# Fitting a nanobody to thioredoxin

How does a binder grip a surface that sets an exposed tryptophan and open loop backbone beside acidic and basic side chains? It must cover nonpolar atoms while compensating the polar groups it strips of water. That is the problem this site on thiol reductase thioredoxin poses for a nanobody.

Target: MYWKFIHLELKSMTGIKGVWIRDVMELNEENFDREVIRSKIPVFVFFWASWCTACKRTQEMVKKLDGEYSEKMKIHSLNVDRNFTISERYNIRGVPTFIVFVDGSETKREIGAKSKKQLEEMISEFV

Starting nanobody: DVQLVESGGGSVQAGGSLRLSCAASGRTSSILEVAWFRQAPGKEREFVVAILWRSGGASYADSVKGRFTISVDNAKDTVYLQMNSLKPEDTAVYYCAAPVSLGSFSPFRRYWGLGTQVTVSS

In silico complex, binder last:
């Protein structure tokens, strides 16, 4: 994480004026257990790949969701081609894929491009 | 289906160089990306470098950045990994892998080579 999300409501990394909107945290094999498996709140993970054209639009939707839900749910992303062991563990067969984890367990999965409204509906079951 | 065959592994002294190849055959037009992974004894397989099949955009793990260079020759359907300034920590079996498109709306299957051994002596 390159800046402090904990202090983002009305601050920036360069001043006290505004709210920064940042890319969501990228998960990897080193942080997955801490951020997902041992999380005390639900975790929404967006699985993506560099070659996935629909994933570009989806990243923008996920950034907005992160800004809206940050205290009730962790919202993170994971590149399936950089994190093979995790991708195989969860049997990711297409991108984008969205998974909600509760108490470290997969609870819901959606595959394929979704609207922001569809993603909000997916998340609302868990907040 | 796609098949991937690695070659070019071997033994070298620290500071030396090796060039690996990953030759693809089959439905190679459906390849999306080719990546190299490596696995040292007792460790999990880790990402090294990847190149987008069509555009040639590359990304590198921090541990190899500046020492390794990936390239693609689309006329030969082959990816090359030039490894310079090799360290004992680079000792591993190196695998190439490719996600391959299964059709519209981004379904894919990943294919793997059988690996090639790289050994770097101190």
């Amino acid at each position: 994480m390159y800046w402090k999300f904990i202090h983002l409501e009305l601050k920036s990394m360069t001043g006290i004026k505004g709210v920064w909107i940042r890319d969501v945290m990228e998960l990897n094999e080193e942080n997955f257990d801490r951020e997902v498996i041992r999380s005390k709140i639900p975790v929404f993970v967006f699985f993506w790949a560099s070659w996935c054209t629909a994933c570009k639009r989806t990243q923008e939707m996920v950034k907005k969701l992160d800004g809206e839900y940050s205290e009730k749910m962790k919202i993170h992303s994971l590149n399936v081609d950089r994190n093979f062991t995790i991708s195989e563990r969860y049997n990711i067969r297409g991108v984008p894929t969205f998974i909600v984890f509760v108490d470290g367990s997969e609870t819901k999965r959606e595959i394929g491009a979704k609207s922001k409204k569809q993603l909000e509906e997916m998340i609302s079951e868990f907040v | 289906d796609v098949q991937l065959v690695e070659s070019g592994g071997g033994s070298v002294q620290a500071g030396g160089s090796l060039r690996l190849s990953c030759a693809a055959s089959g439905r190679t037009s459906s390849i999306l990306e080719v990546a190299w992974f490596r696995q040292a004894p007792g460790k999990e397989r880790e990402f090294v470098v990847a190149i987008l099949w069509r555009s040639g955009g590359a990304s590198y793990a921090d541990s190899v950045k500046g020492r390794f260079t990936i390239s693609v020759d689309n006329a030969k359907d082959t990816v090359y990994l030039q490894m310079n300034s090799l360290k004992p920590e680079d000792t591993a079996v190196y695998y190439c892998a490719a996600p391959v498109s299964l059709g519209s709306f981004s379904p894919f299957r990943r294919y793997w080579g059988l690996g090639t051994q790289v050994t770097v002596s101190s």

All structures and binding effects here are computed, not measured. Numbering is sequential along each chain rather than by an antibody scheme. Every substitution is in the binder, and each round is compared with the parent sequence, the best design so far.

## 1. Position 107

Pro107 in CDR3 grazes target Arg93 and Gly94. How does p.Pro107Leu compare? It is predicted to bind more tightly and is carried forward. Leucine touches the same residues just as lightly, so contacts do not explain the gain; removing proline's ring may relax the loop.

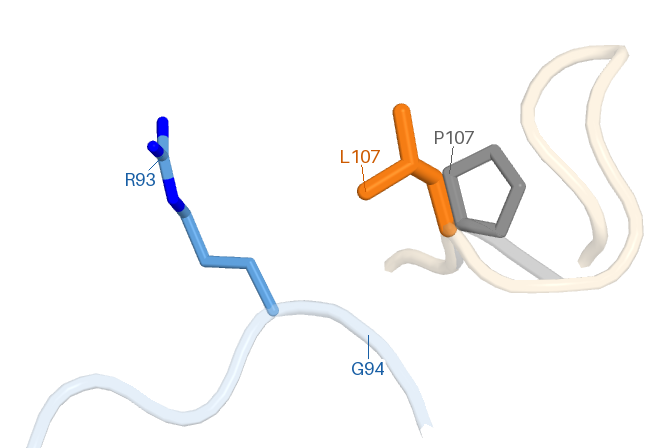
Here p.Pro107Leu lies beside Arg93 and Gly94, with the old side chain gray, the new orange and target residues blue. Each close-up shows one of several predicted models, with close polar atoms joined by dashes; a bond that most other predictions lack is treated as absent in the text.

## 2. Position 105

Phe105 in CDR3 rests against target Cys52 and Thr53. What does p.Phe105Gly do? It strengthens predicted binding and joins the parent sequence. Glycine only brushes target Trp51, so perhaps backbone freedom is worth more here than the ring's packing.

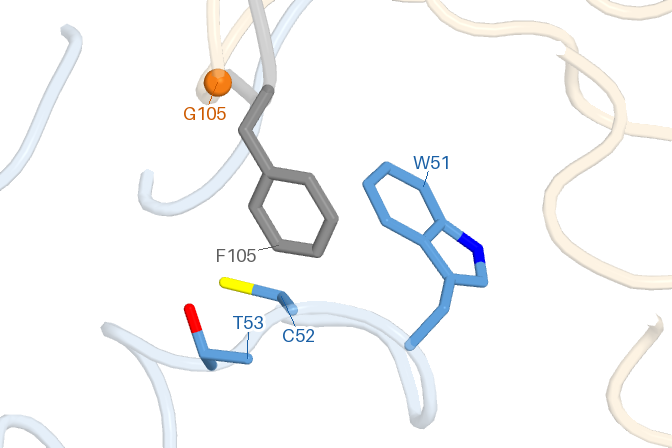
The site of p.Phe105Gly, with target Trp51, Cys52 and Thr53.

## 3. Position 35

Ala35 in CDR1 has no lasting target contact. Following p.Ala35Glu, how does the binder fare? Its modelled binding is worse. Glutamate presses against target Asp81, where like charges probably repel, and binder Phe108 and Arg110 lose contacts with target Val80.

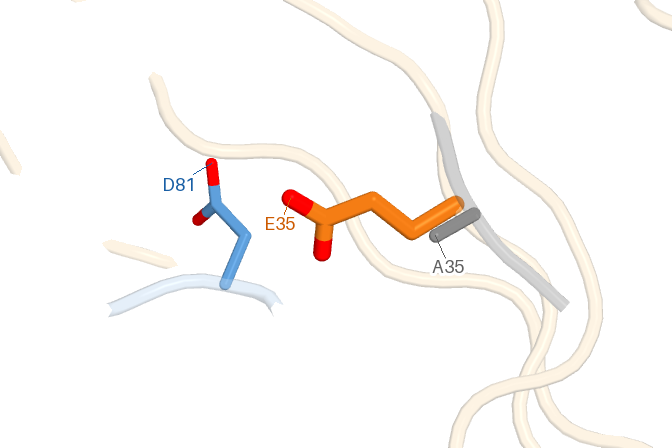
The site of p.Ala35Glu, with target Asp81.

## 4. Position 32

Leu32 in CDR1 leans on target Trp51. What does p.Leu32Asn do to affinity? The prediction hardly moves, and the parent sequence stays. Asparagine also lies against Trp51, suggesting that this contact need not be hydrophobic.

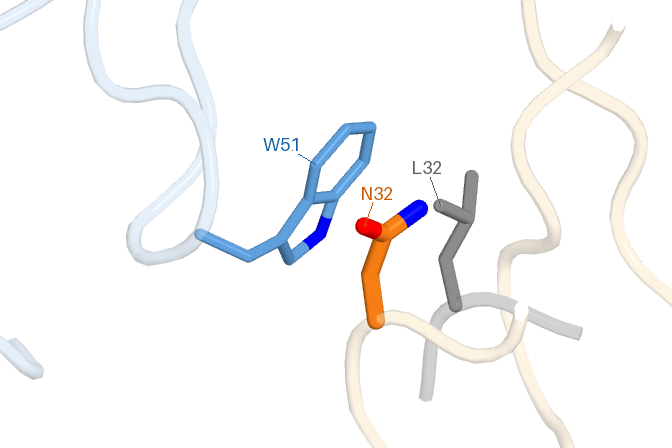
The site of p.Leu32Asn, with target Trp51.

## 5. Positions 50 and 106

Ala50 in CDR2 skims target Arg82, while Ser106 in CDR3 hydrogen-bonds to target Val95, backbone to backbone. Is binding gained or reduced with p.Ala50Thr + p.Ser106Lys? It is sharply reduced in the model. Lys106 keeps the backbone bond, but Thr50 has no stable contact, and binder Glu33 loses its salt bridge to Arg82. Added bulk at either position could be responsible.

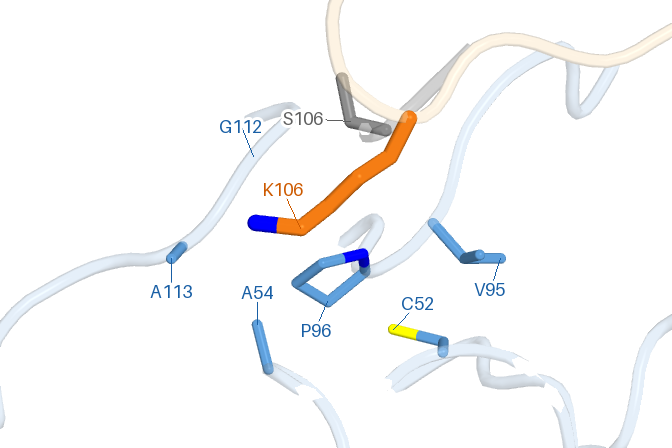
The site of p.Ser106Lys, with target residues including Val95, Pro96, Gly112 and Ala113.

## 6. Position 105

Gly105 lightly touches target Trp51. How does p.Gly105Trp compare with the parent sequence? It is predicted to bind more weakly. The new ring finds no steady partner. With both phenylalanine and tryptophan trailing glycine, this position seems to favor smallness or flexibility.

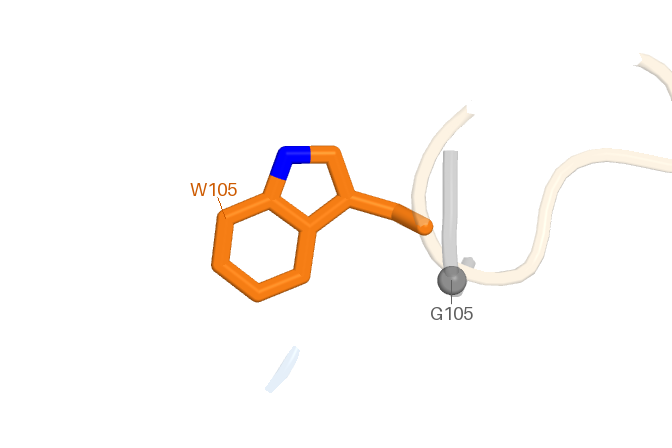
The site of p.Gly105Trp, with no target residue close enough to draw.

## 7. Positions 32 and 99

Leu32 and CDR3's Pro99 both lie against target Trp51. What does p.Leu32Asn + p.Pro99Ser do? It weakens computed binding. Both replacements still meet Trp51, and serine adds a hydrogen bond to target Asp81. Since Asn32 alone is neutral, suspicion falls on serine.

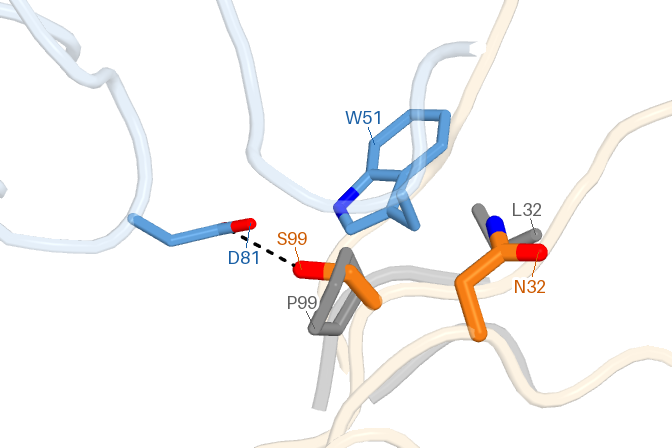
The sites of p.Leu32Asn + p.Pro99Ser, with target Trp51 and Asp81.

## 8. Position 99

Pro99 sets its ring against target Trp51. Following p.Pro99Ser alone, where does binding stand? It is predicted to be worse. Serine bonds to target Asp81 but leaves Trp51, and the bridge from binder Glu33 to target Arg82 disappears. A hydrogen bond apparently cannot replace proline's rigidity and nonpolar surface.

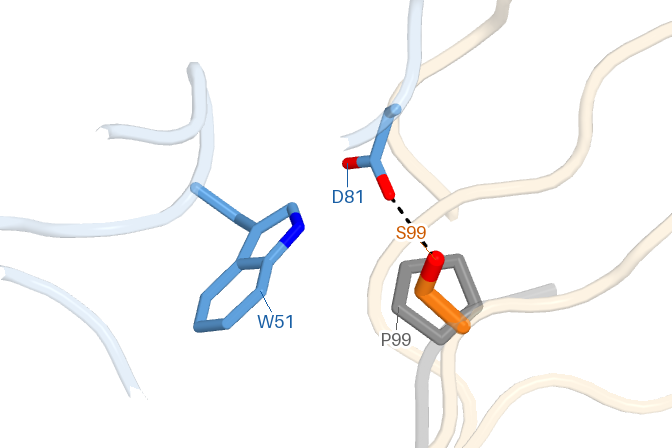
The site of p.Pro99Ser, with target Trp51 and Asp81.

## 9. Position 108

Phe108 in CDR3 nestles among target Trp51, Val80, Arg93, Gly94 and Val95, and its backbone bonds to that of Arg93. What happens to affinity with p.Phe108Thr? Predicted affinity falls steeply. The variant cannot be placed reliably, so its contacts are unknown; threonine is presumably too small and polar for this space.

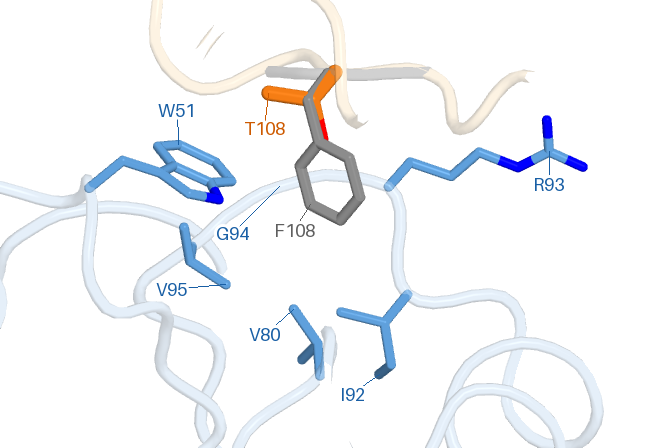
The p.Phe108Thr variant laid onto the earlier pose, with target Trp51, Val80 and Ile92 through Val95.

## 10. Positions 32 and 35

Leu32 touches target Trp51, while Ala35 has no regular partner. Is binding gained or reduced with p.Leu32Asn + p.Ala35Glu? It is reduced, by prediction. Asn32 retains Trp51, but Glu35 again crowds target Asp81, and binder Phe108 loses target Val80. The single substitutions point to glutamate as the likely cause.

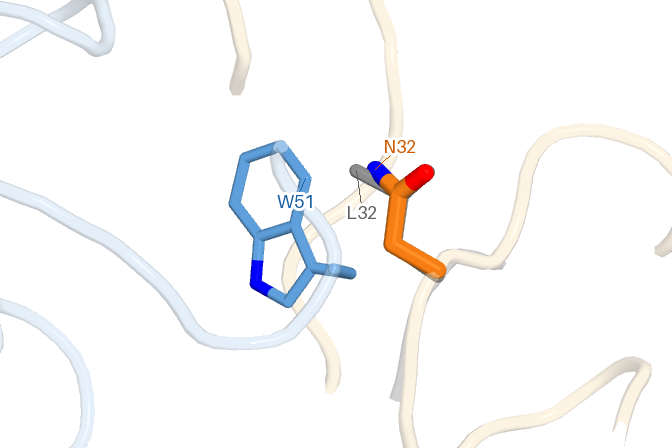
The site of p.Leu32Asn, with target Trp51.

## 11. Positions 99 and 107

Pro99 contacts target Trp51, and Leu107 grazes target Arg93 and Gly94. How does p.Pro99Ser + p.Leu107Arg compare? Modelled binding is weaker. Serine again trades Trp51 for target Asp81, and binder Glu33 loses its bridge. Arg107 remains peripheral, and serine alone could account for the decline.

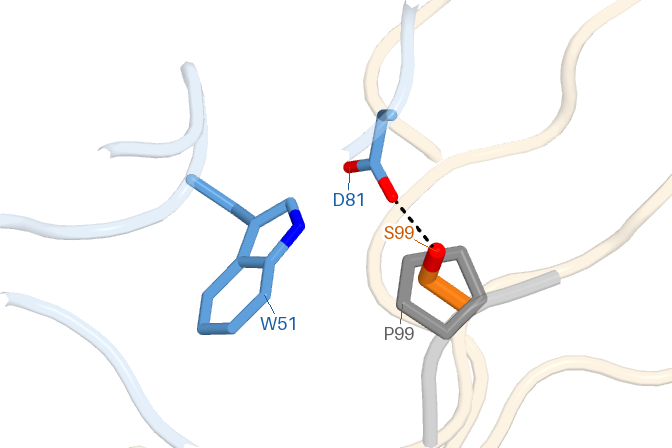
The site of p.Pro99Ser, with target Trp51 and Asp81.

## 12. Position 108

Phe108 spans target Trp51, Val80 and the Arg93 to Val95 loop. What does p.Phe108Met do? It greatly weakens predicted binding. Methionine keeps only the Trp51 packing and the backbone bond to Arg93. Hydrophobicity alone seems insufficient without the broad, flat ring.

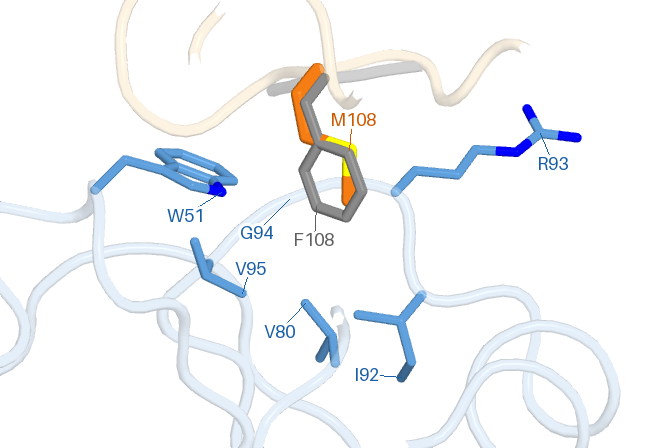
The site of p.Phe108Met, with target Trp51, Val80 and Ile92 through Val95.

## 13. Positions 32 and 99

Leu32 and Pro99 share target Trp51. Following p.Leu32Ile + p.Pro99Thr, how does the binder fare? Far worse, in the model. Thr99 still meets Trp51, but Ile32 scarcely does. The pose shifts, adding CDR3 contacts with target Gly94, Val95 and Ala113 while separating binder Glu33 from Trp51 and target Arg82. Either branched side chain might disturb the fit.

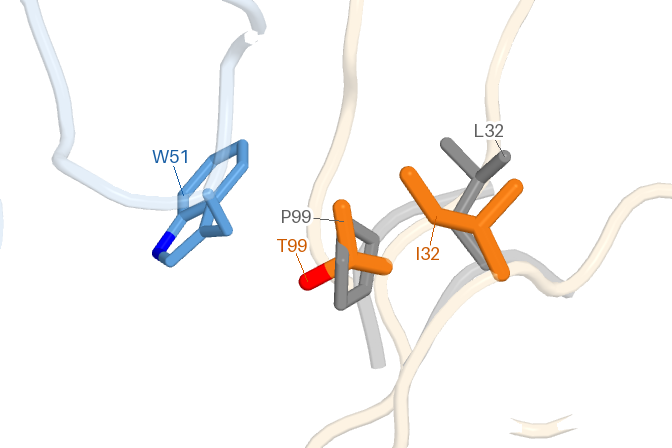
The sites of p.Leu32Ile + p.Pro99Thr with target Trp51, the old binder laid onto the new pose.

## 14. Positions 99 and 108

Pro99 and Phe108 both adjoin target Trp51, with Phe108 also reaching Val80 and the Arg93 loop. What does p.Pro99Phe + p.Phe108Tyr do to affinity? It lowers it greatly, as computed. Tyr108 keeps most contacts and adds a hydrogen bond to the backbone of target Ile92, while Phe99 leaves Trp51 for target Asp81. Binder Arg110 swaps its Asp81 bridge for one with target Glu88, and binder Glu33 loses target Arg82. Crowding is plausible, but neither substitution is tested alone.

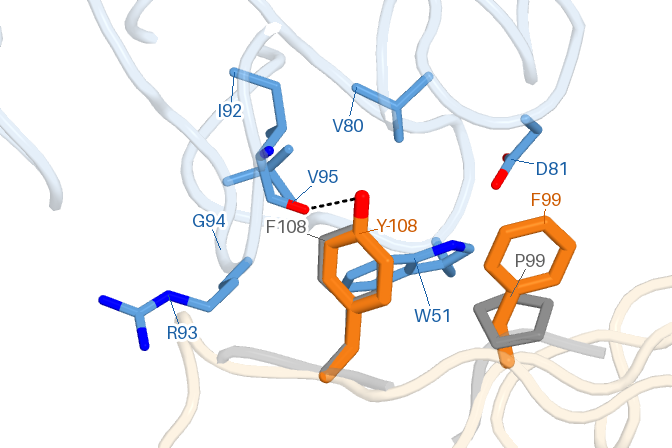
The sites of p.Pro99Phe + p.Phe108Tyr, with target Trp51, Val80, Asp81 and Ile92 through Val95.

## 15. Position 110

Arg110 in CDR3 forms a salt bridge with target Asp81 and a hydrogen bond to the backbone of target Val80. Is binding gained or reduced with p.Arg110His? The prediction is a large reduction. Histidine offers only a hydrogen bond to Asp81. Shorter and mostly uncharged, it probably cannot serve both partners.

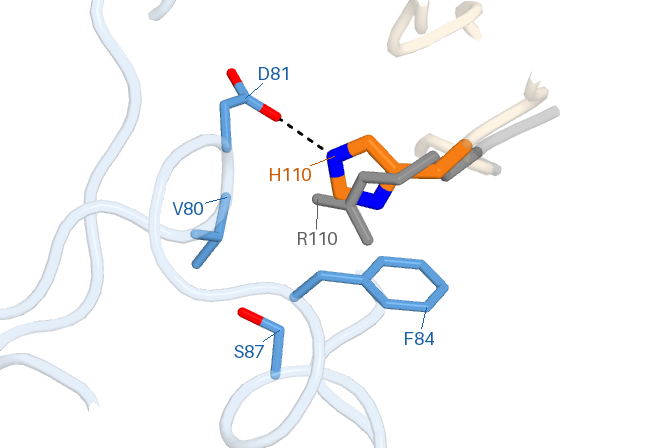
The site of p.Arg110His, with target Val80, Asp81, Phe84 and Ser87.

## 16. Positions 32 and 106

Leu32 rests on target Trp51, and Ser106 pairs its backbone with target Val95. How does p.Leu32Asn + p.Ser106Gly compare? It is predicted to bind more tightly, and both substitutions enter the parent sequence. Both contacts persist. Because Asn32 alone is neutral, glycine may be easing the backbone pairing, though it is not tested separately.

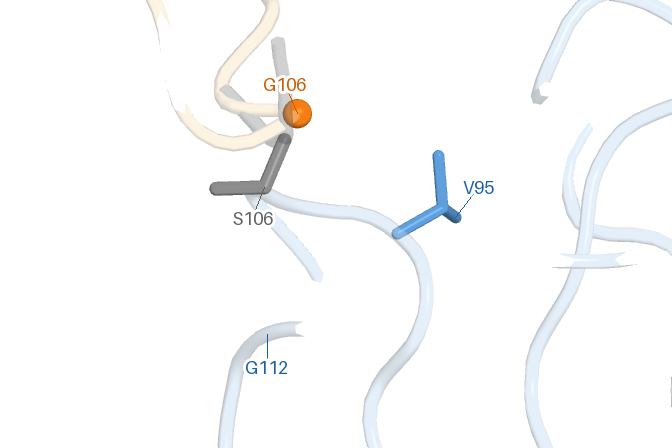
The site of p.Ser106Gly, with target Val95 and Gly112.

## 17. Position 52

Leu52 in CDR2 lies against target Ser50 and Trp51. What does p.Leu52Gly do? Predicted binding holds steady, and leucine stays. Glycine gives up both contacts, suggesting that they contribute little.

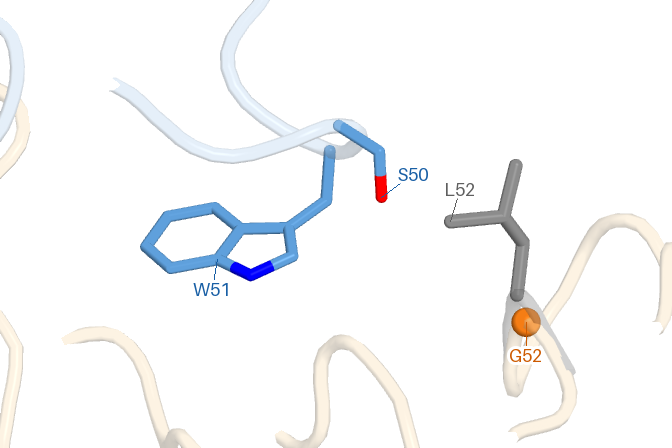
The site of p.Leu52Gly, with target Ser50 and Trp51.

## What does this target want?

The best design carries p.Leu32Asn + p.Phe105Gly + p.Ser106Gly + p.Pro107Leu. It is predicted to bind far better than the starting nanobody, with a confidently modelled interface.

Final nanobody: DVQLVESGGGSVQAGGSLRLSCAASGRTSSINEVAWFRQAPGKEREFVVAILWRSGGASYADSVKGRFTISVDNAKDTVYLQMNSLKPEDTAVYYCAAPVSLGSGGLFRRYWGLGTQVTVSS

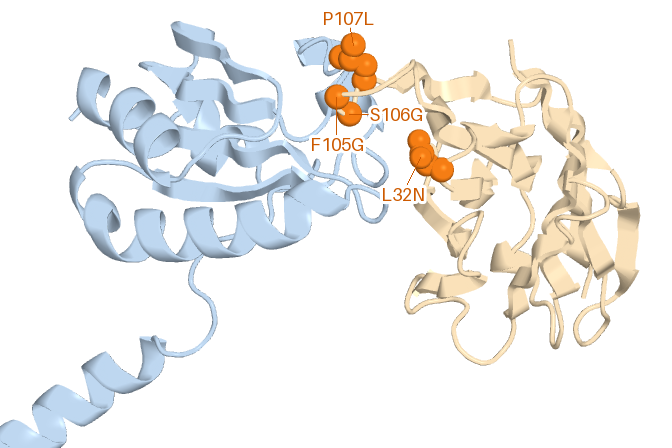
The final complex, with the target pale blue, the binder pale orange and the changed side chains as orange spheres.

The predictions favor three binder anchors: Phe108, a flat ring between target Trp51, Val80 and the Arg93 loop; Arg110, a long cation reaching target Asp81, Glu88 and the Val80 backbone; and Pro99, a rigid ring against Trp51. Around them, binder Glu33, Phe47 and Ser59 engage target Arg82, while framework Phe37, Arg45 and Trp112 meet target Phe84, though none of these is tested by substitution.

The models also prefer glycine at binder position 105, leucine over proline at 107 and probably glycine at 106, whose backbone pairs with target Val95. Position 32 tolerates asparagine, and 52 tolerates glycine. The predictions argue against an acid at 35 beside target Asp81, large aromatics at 105, and trading any anchor's shape or charge for an extra hydrogen bond or a smaller side chain.